# Shaping a minibinder against the flagellar chaperone FliS

The target is FliS, a flagellar secretion chaperone, from a candidate division Zixibacteria bacterium. The binding site spans several helices and adjoining loops, mixing hydrophobic and polar side chains.

Target sequence: MNNHLRTYQQMHISGLNQKELIVILYSGALRFIEEGRVLILKKDVPGTHEKLSKARNIFIHLLSTLDMETGGEFAIKLSSLYAYFIEKITMANATKNVEELDEIVPFIKDIKEAWEKIDINGEDIPDSKKMSRMEPVQVFSAEA

Starting binder, with three helices: MRRDDDDDDDDDRRRLLRLRDLAEEGRENPKEIIKSIPKLGASIFRILSLPRSDLVELVEYWVE

All structures and binding effects here are predicted by computation, and none was measured in an experiment. Each mutant is compared with the parent sequence, meaning the best design so far. Mutations are always in the binder, and target residues are marked as belonging to FliS.

## The helix 1 face and the turn into helix 2

The first mutant combines I to A at position 34, G to F at position 41 and L to Y at position 48. Predicted binding is greatly reduced. In the parent sequence, I34 rests on FliS F107, D110 and I111, G41 grazes FliS I118, and L48 meets FliS L66 and W115. The mutant cannot be placed reliably on the target, so its contacts are unknown.

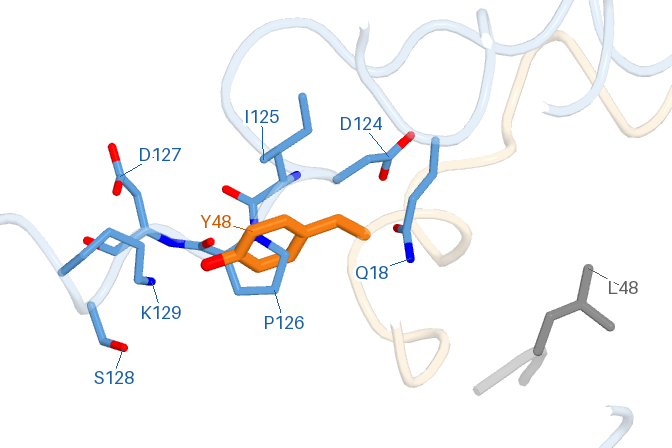
L to Y at position 48, overlaid on the parent pose near FliS Q18 and D124 to K129, with the old side chain gray, the new one orange and target residues blue. These views use one predicted model apiece and draw its polar contacts as dashes; only those that persist from model to model count as bonds in the text.

## Helix 3 and the target's N-terminal region

With V to Y at position 59, predicted binding is essentially unchanged. Tyrosine keeps FliS I13 and I24 and reaches Q9, but gives up L21 and L25. The larger ring seems only to trade contacts, and valine stays.

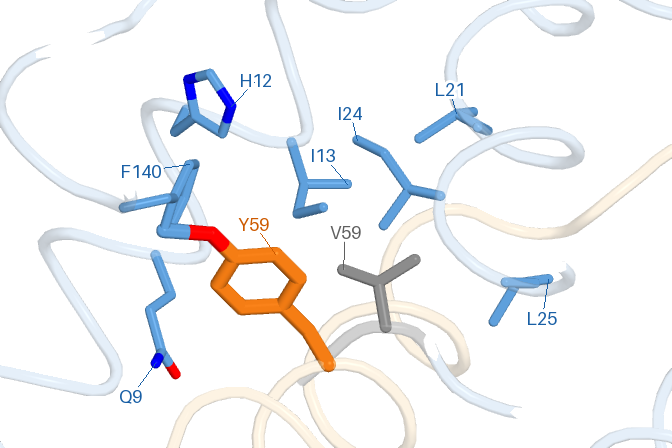
V to Y at position 59, with FliS Q9, I13, L21, I24 and L25.

A mutant with K to R at position 35 and E to L at position 64 is predicted to bind better. Position 35 has no stable contact either way, whereas L64 lies against FliS Q9, which glutamate did not engage. Leucine is the likelier contributor, though it is not tested alone. Both mutations enter the parent sequence.

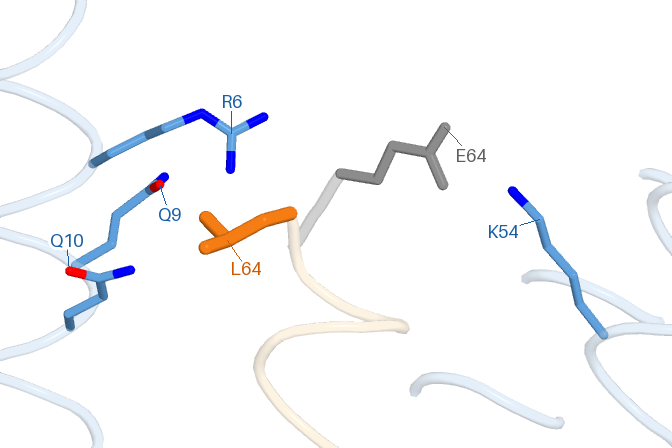
E to L at position 64, near FliS R6, Q9 and Q10.

Next come P to A at position 30, K to R at position 31 and V to R at position 56. Predicted binding is improved, and all three are kept. Positions 30 and 31 still touch FliS F107, while R56 retains FliS I13 and exchanges L21 for S14. Binder R27 switches its salt bridge from FliS E87 to E103. Replacing proline may steady helix 1, but the effects cannot be separated.

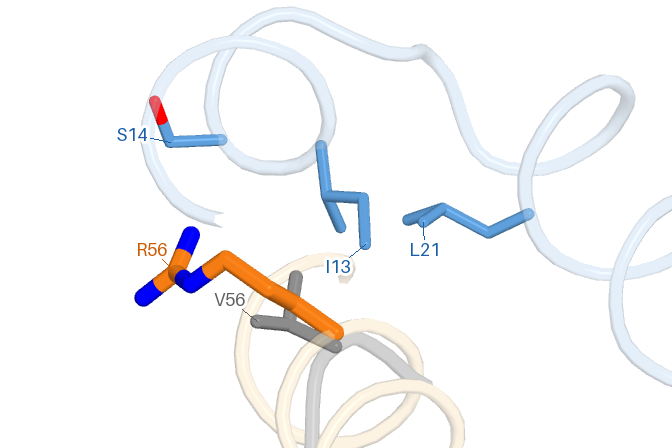
V to R at position 56, with FliS I13, S14 and L21.

## Around FliS F74, T65 and H61

Changing L to F at position 40 leaves predicted binding about the same. Either side chain leans on FliS F74, so pairing aromatic rings offers no evident advantage, and leucine remains.

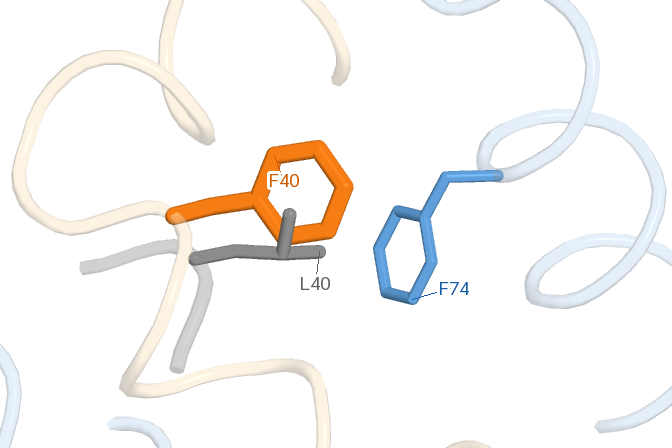
L to F at position 40, beside FliS F74.

Together, D to A at position 9 and D to L at position 54 improve predicted binding. Position 9 stays out of the interface, but L54 gains a contact with FliS T65, plausibly because leucine suits threonine's methyl group. Binder I33, S36 and A42 also pick up FliS L78, F74 and I120, respectively. The pair shares the credit and is carried forward.

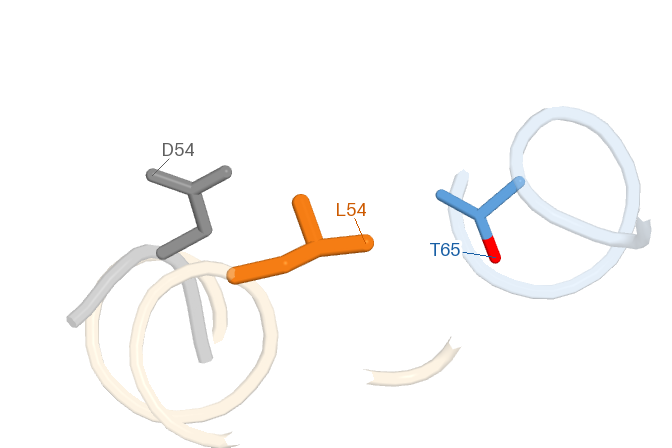
D to L at position 54, beside FliS T65.

The mutant with L to N at position 55 is predicted to bind worse. Leucine sits against FliS Q18 and L21; asparagine keeps the latter and hydrogen bonds to FliS Q18 and H61. Those bonds probably fail to repay the cost of taking a polar amide out of water. Leucine is retained.

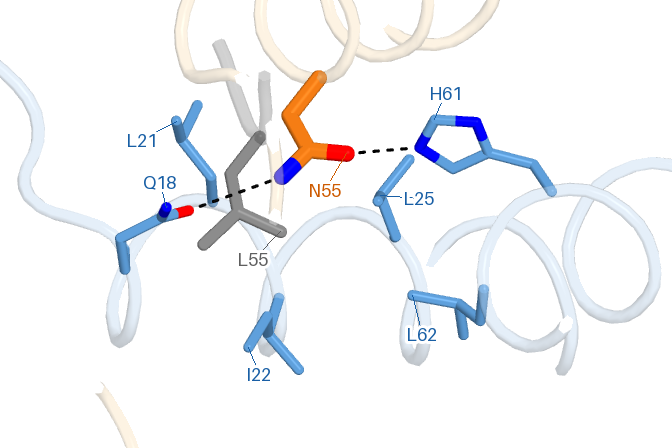
L to N at position 55, among FliS Q18, L21, I22 and H61.

## Helix 1 along FliS K77 and W115

After E to F at position 32, predicted binding is about level. A salt bridge to FliS K77 gives way to packing against FliS E73, F74 and K77. The exchange appears even, and the parent sequence stands.

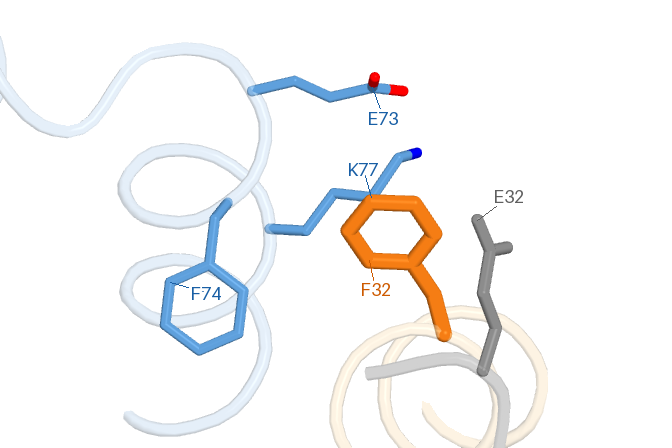
E to F at position 32, with FliS E73, F74 and K77.

Pairing L to Y at position 19 with I to V at position 37 leaves predicted binding roughly unchanged. L19 touches FliS A83, while tyrosine only brushes FliS I86. Valine loses FliS F74 but holds I111, A114, W115 and I118, which may be enough. Neither mutation is adopted.

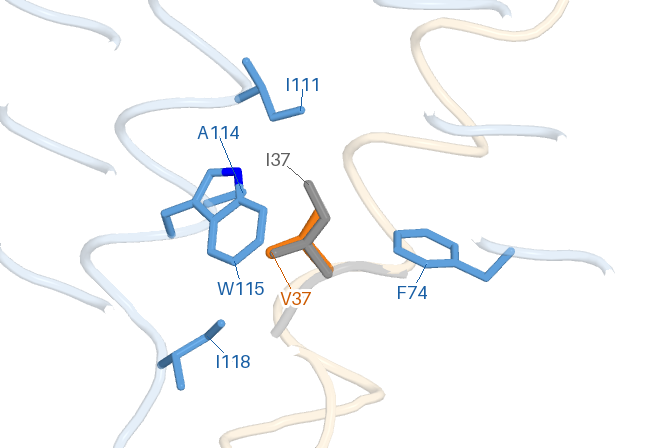
I to V at position 37, among FliS F74, I111, A114, W115 and I118.

A mutant carrying I to W at position 37, F to G at position 45 and W to Q at position 62 is predicted to bind much worse and is dropped. W37 still finds hydrophobic partners. Glycine, however, removes a ring that spanned FliS Q18, K19, I22, W115, I118 and I120, and glutamine only skims FliS N57 and H61, where tryptophan packed. Lost aromatic surface is a plausible cause, though no mutation is isolated.

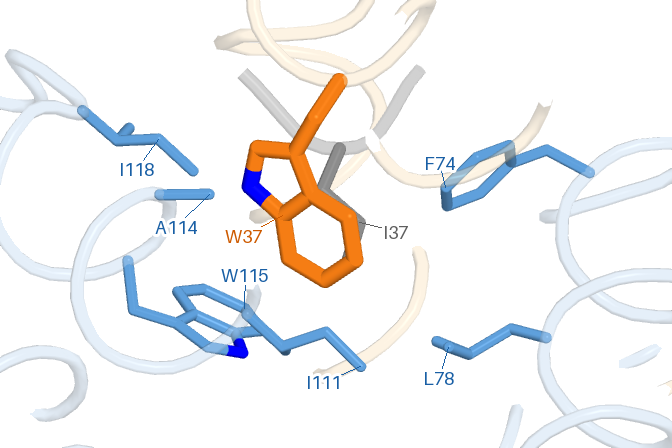
I to W at position 37, among FliS F74, L78, I111, A114 and W115.

E to Y at position 32 makes little difference to predicted binding. Like phenylalanine, tyrosine replaces the salt bridge with packing on FliS F74 and K77. Glutamate stays.

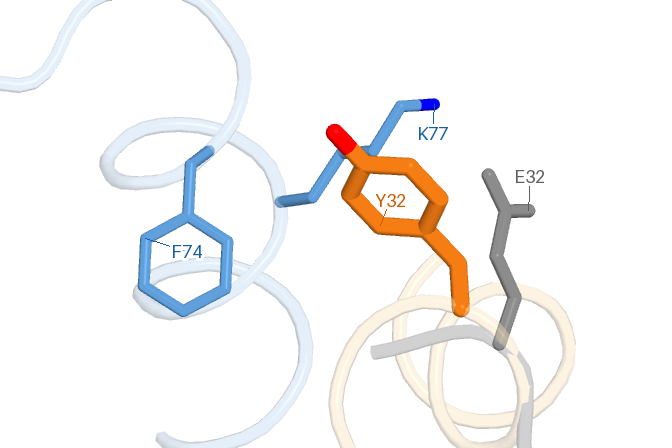
E to Y at position 32, with FliS F74 and K77.

## Helix 2 and its flanks

With R to M at position 52, predicted binding is reduced, so arginine is kept. Both residues lie against FliS N17 and Q18, and these contacts do not explain the result. Arginine may suit the polar surroundings better; the mutant also loses the distant salt bridge between binder E32 and FliS K77.

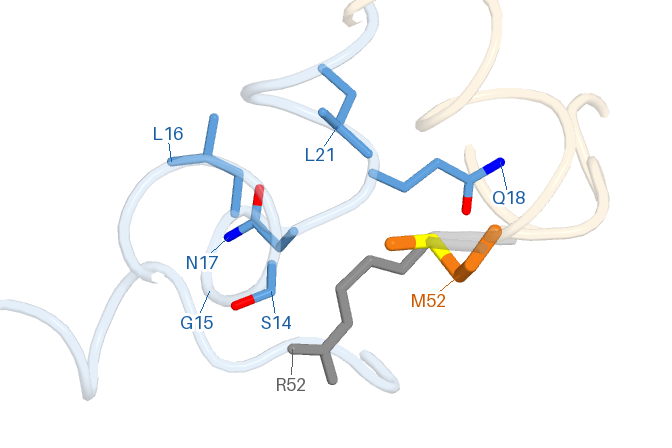
R to M at position 52, near FliS S14, L16, N17 and Q18.

For L to W at position 40, predicted binding is effectively unchanged. Even this large ring finds only FliS F74 as a steady partner, just as leucine does, and it is not adopted.

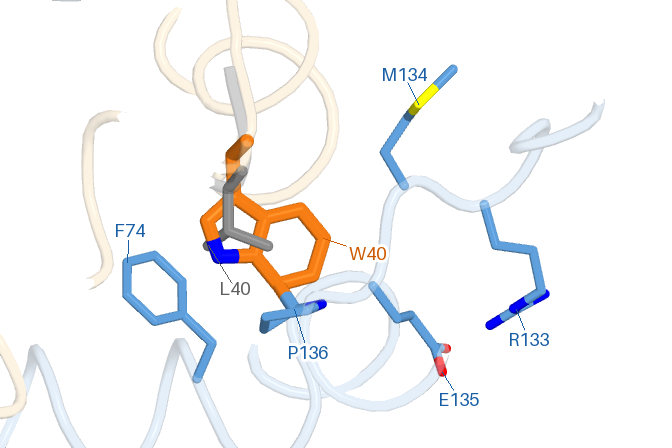
L to W at position 40, with FliS F74 and R133 to P136.

Combining F to M at position 45 with I to W at position 47 reduces predicted binding. Methionine misses FliS I22 and I118, which phenylalanine reaches. W47 trades backbone hydrogen bonds with FliS T70 and G71 for bonding to D67, and binder L48 leaves FliS F74 and A75. Thinner packing or the rearranged loop contact could be responsible, and neither mutation is kept.

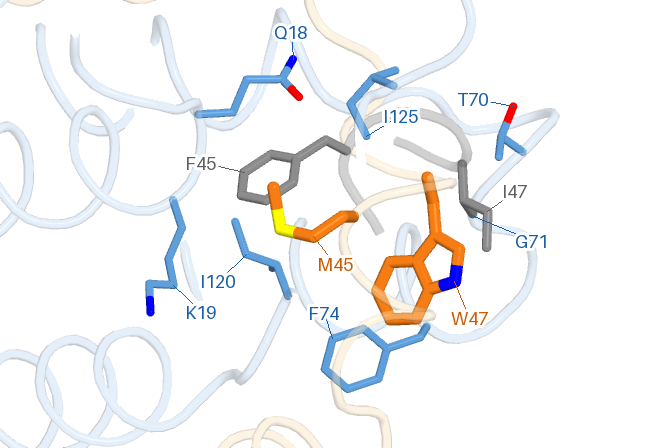
F to M at position 45 and I to W at position 47, with FliS Q18, K19, T70, G71, F74 and I120.

The mutations L to Y at position 40, I to A at position 44 and L to R at position 48 give a design predicted to bind worse. Positions 40 and 44 keep their partners, although alanine offers less surface. R48 abandons FliS L66, F74 and A75, plus a backbone bond to D67, and touches FliS I22 instead. A charge may fit poorly in this nonpolar patch, but the cause is not isolated. All three are discarded.

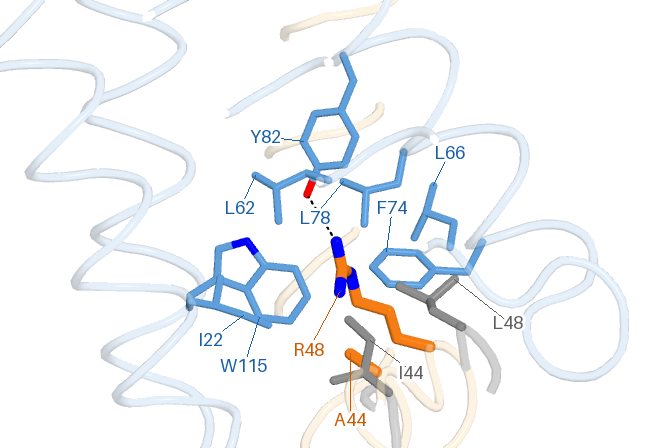
L to R at position 48 and I to A at position 44, with FliS I22, L66, F74 and W115.

## From FliS H61 to the Q18 region

L to S at position 58 improves predicted binding and joins the parent sequence. Serine preserves leucine's contacts with FliS L25 and H61 and adds a hydrogen bond to that histidine. This mutation is tested alone, and the new bond, made without losing a partner, is a likely reason for the gain.

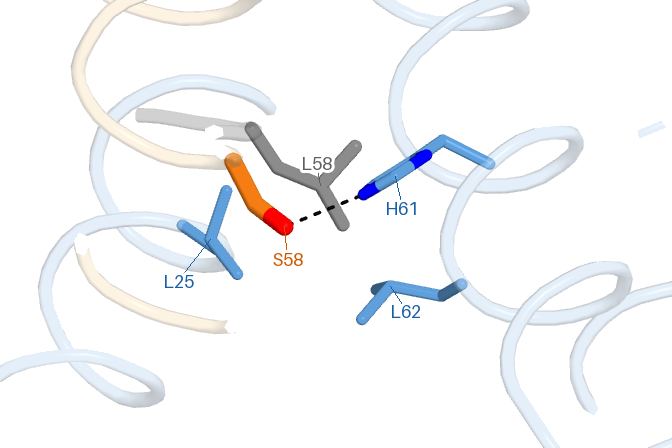
L to S at position 58, with FliS L25, H61 and L62.

With K to E at position 39, R to F at position 52 and V to L at position 63, predicted binding is sharply reduced. Position 39 remains out of contact, and L63 adds FliS I24 and F32. F52 reaches FliS L21 but cannot make the hydrogen bond that arginine now donates to the backbone of FliS L16. That loss may outweigh the added packing, and the mutant is set aside.

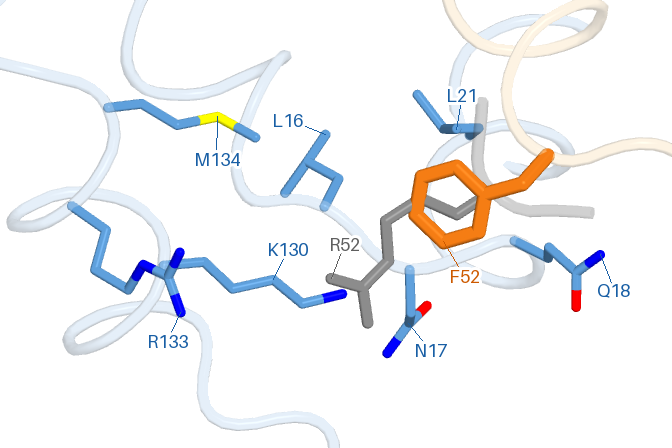
R to F at position 52, near FliS L16, N17, Q18 and L21.

Another mutant joins L to A at position 17, S to A at position 49 and R to F at position 52. It is predicted to bind far worse and is not kept. Binder position 17 has no lasting contact, while position 49 swaps packing on FliS D67 for a backbone bond to T65. The bond to FliS L16 disappears again. Alongside the methionine result, this points to the loss of arginine, although phenylalanine is never tested alone.

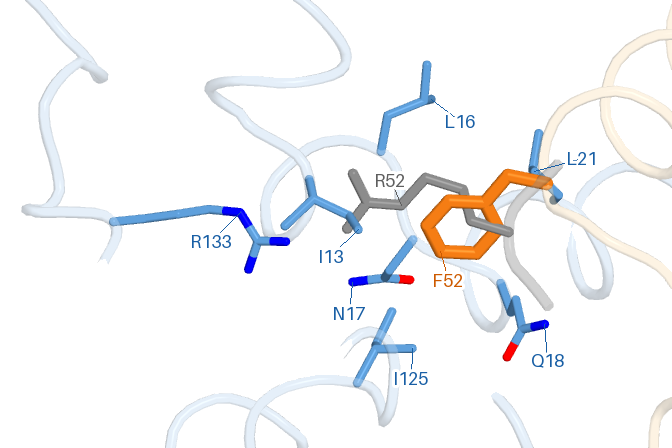
R to F at position 52, with FliS I13, L16, N17 and Q18.

Introducing L to F at position 48, L to F at position 55 and E to K at position 57 greatly reduces predicted binding. F48 leaves FliS F74 and A75 for I22, T65 and W115. F55 adds FliS L25 and T65, while position 57 stays uninvolved. Both rings meet FliS I22 and T65, and binder I47 loses its bonds to FliS T70 and G71, suggesting that crowding shifts the interface. The parent sequence stands.

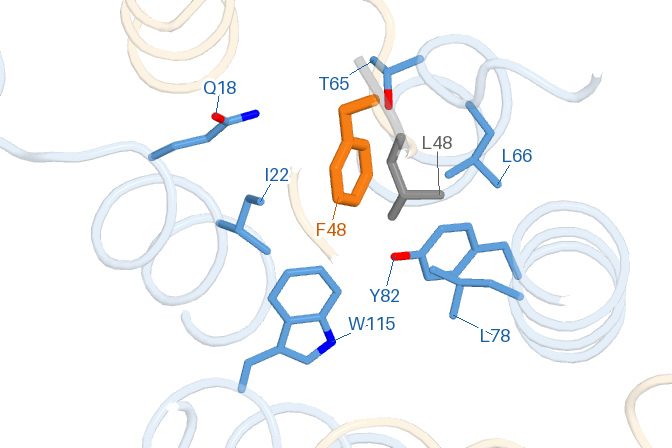
L to F at position 48, among FliS I22, T65, L66 and W115.

## The whole interface

The best design overall is the mutant that introduced L to S at position 58. It also inherits A9, A30, R31, R35, L54, R56 and L64, and is predicted to bind far better than the start, with a confidently modelled interface.

Final sequence: MRRDDDDDADDDRRRLLRLRDLAEEGRENAREIIRSIPKLGASIFRILSLPRSLLRESVEYWVL

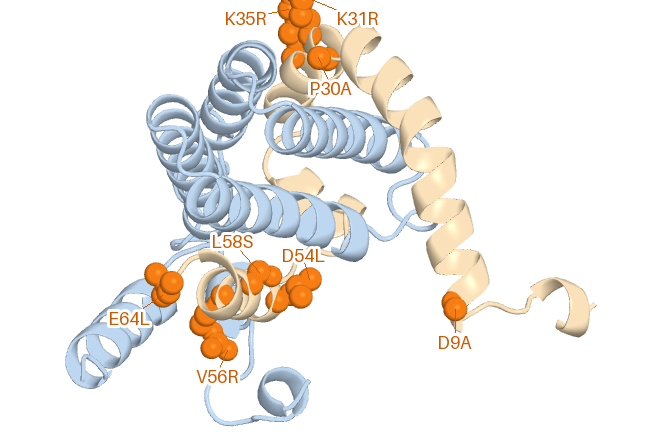
The final complex, with FliS pale blue, the binder pale orange and side chains that differ from the start as orange spheres.

The predictions favor a hydrophobic core in which binder I33, I34, I37, I44 and F45 cover the FliS surface around F74, L81, I111 and W115. They appear to prefer an aromatic ring at binder position 45 and medium-sized leucines at 48 and 55, though much of that evidence comes from combined mutations. Leucines at 54 and 64 extend the packing to FliS T65 and Q9.

Polar side chains are favored at specific places: arginine at 52 beside the FliS L16 backbone, and serine at 58 beside FliS H61. Aromatic replacements at binder positions 32, 40 and 59 bring no predicted gain. The predictions argue against replacing R52 with a hydrophobic residue, putting a polar amide at 55, and combinations that shrink core side chains, place a charge at 48 or crowd 48 and 55 with rings.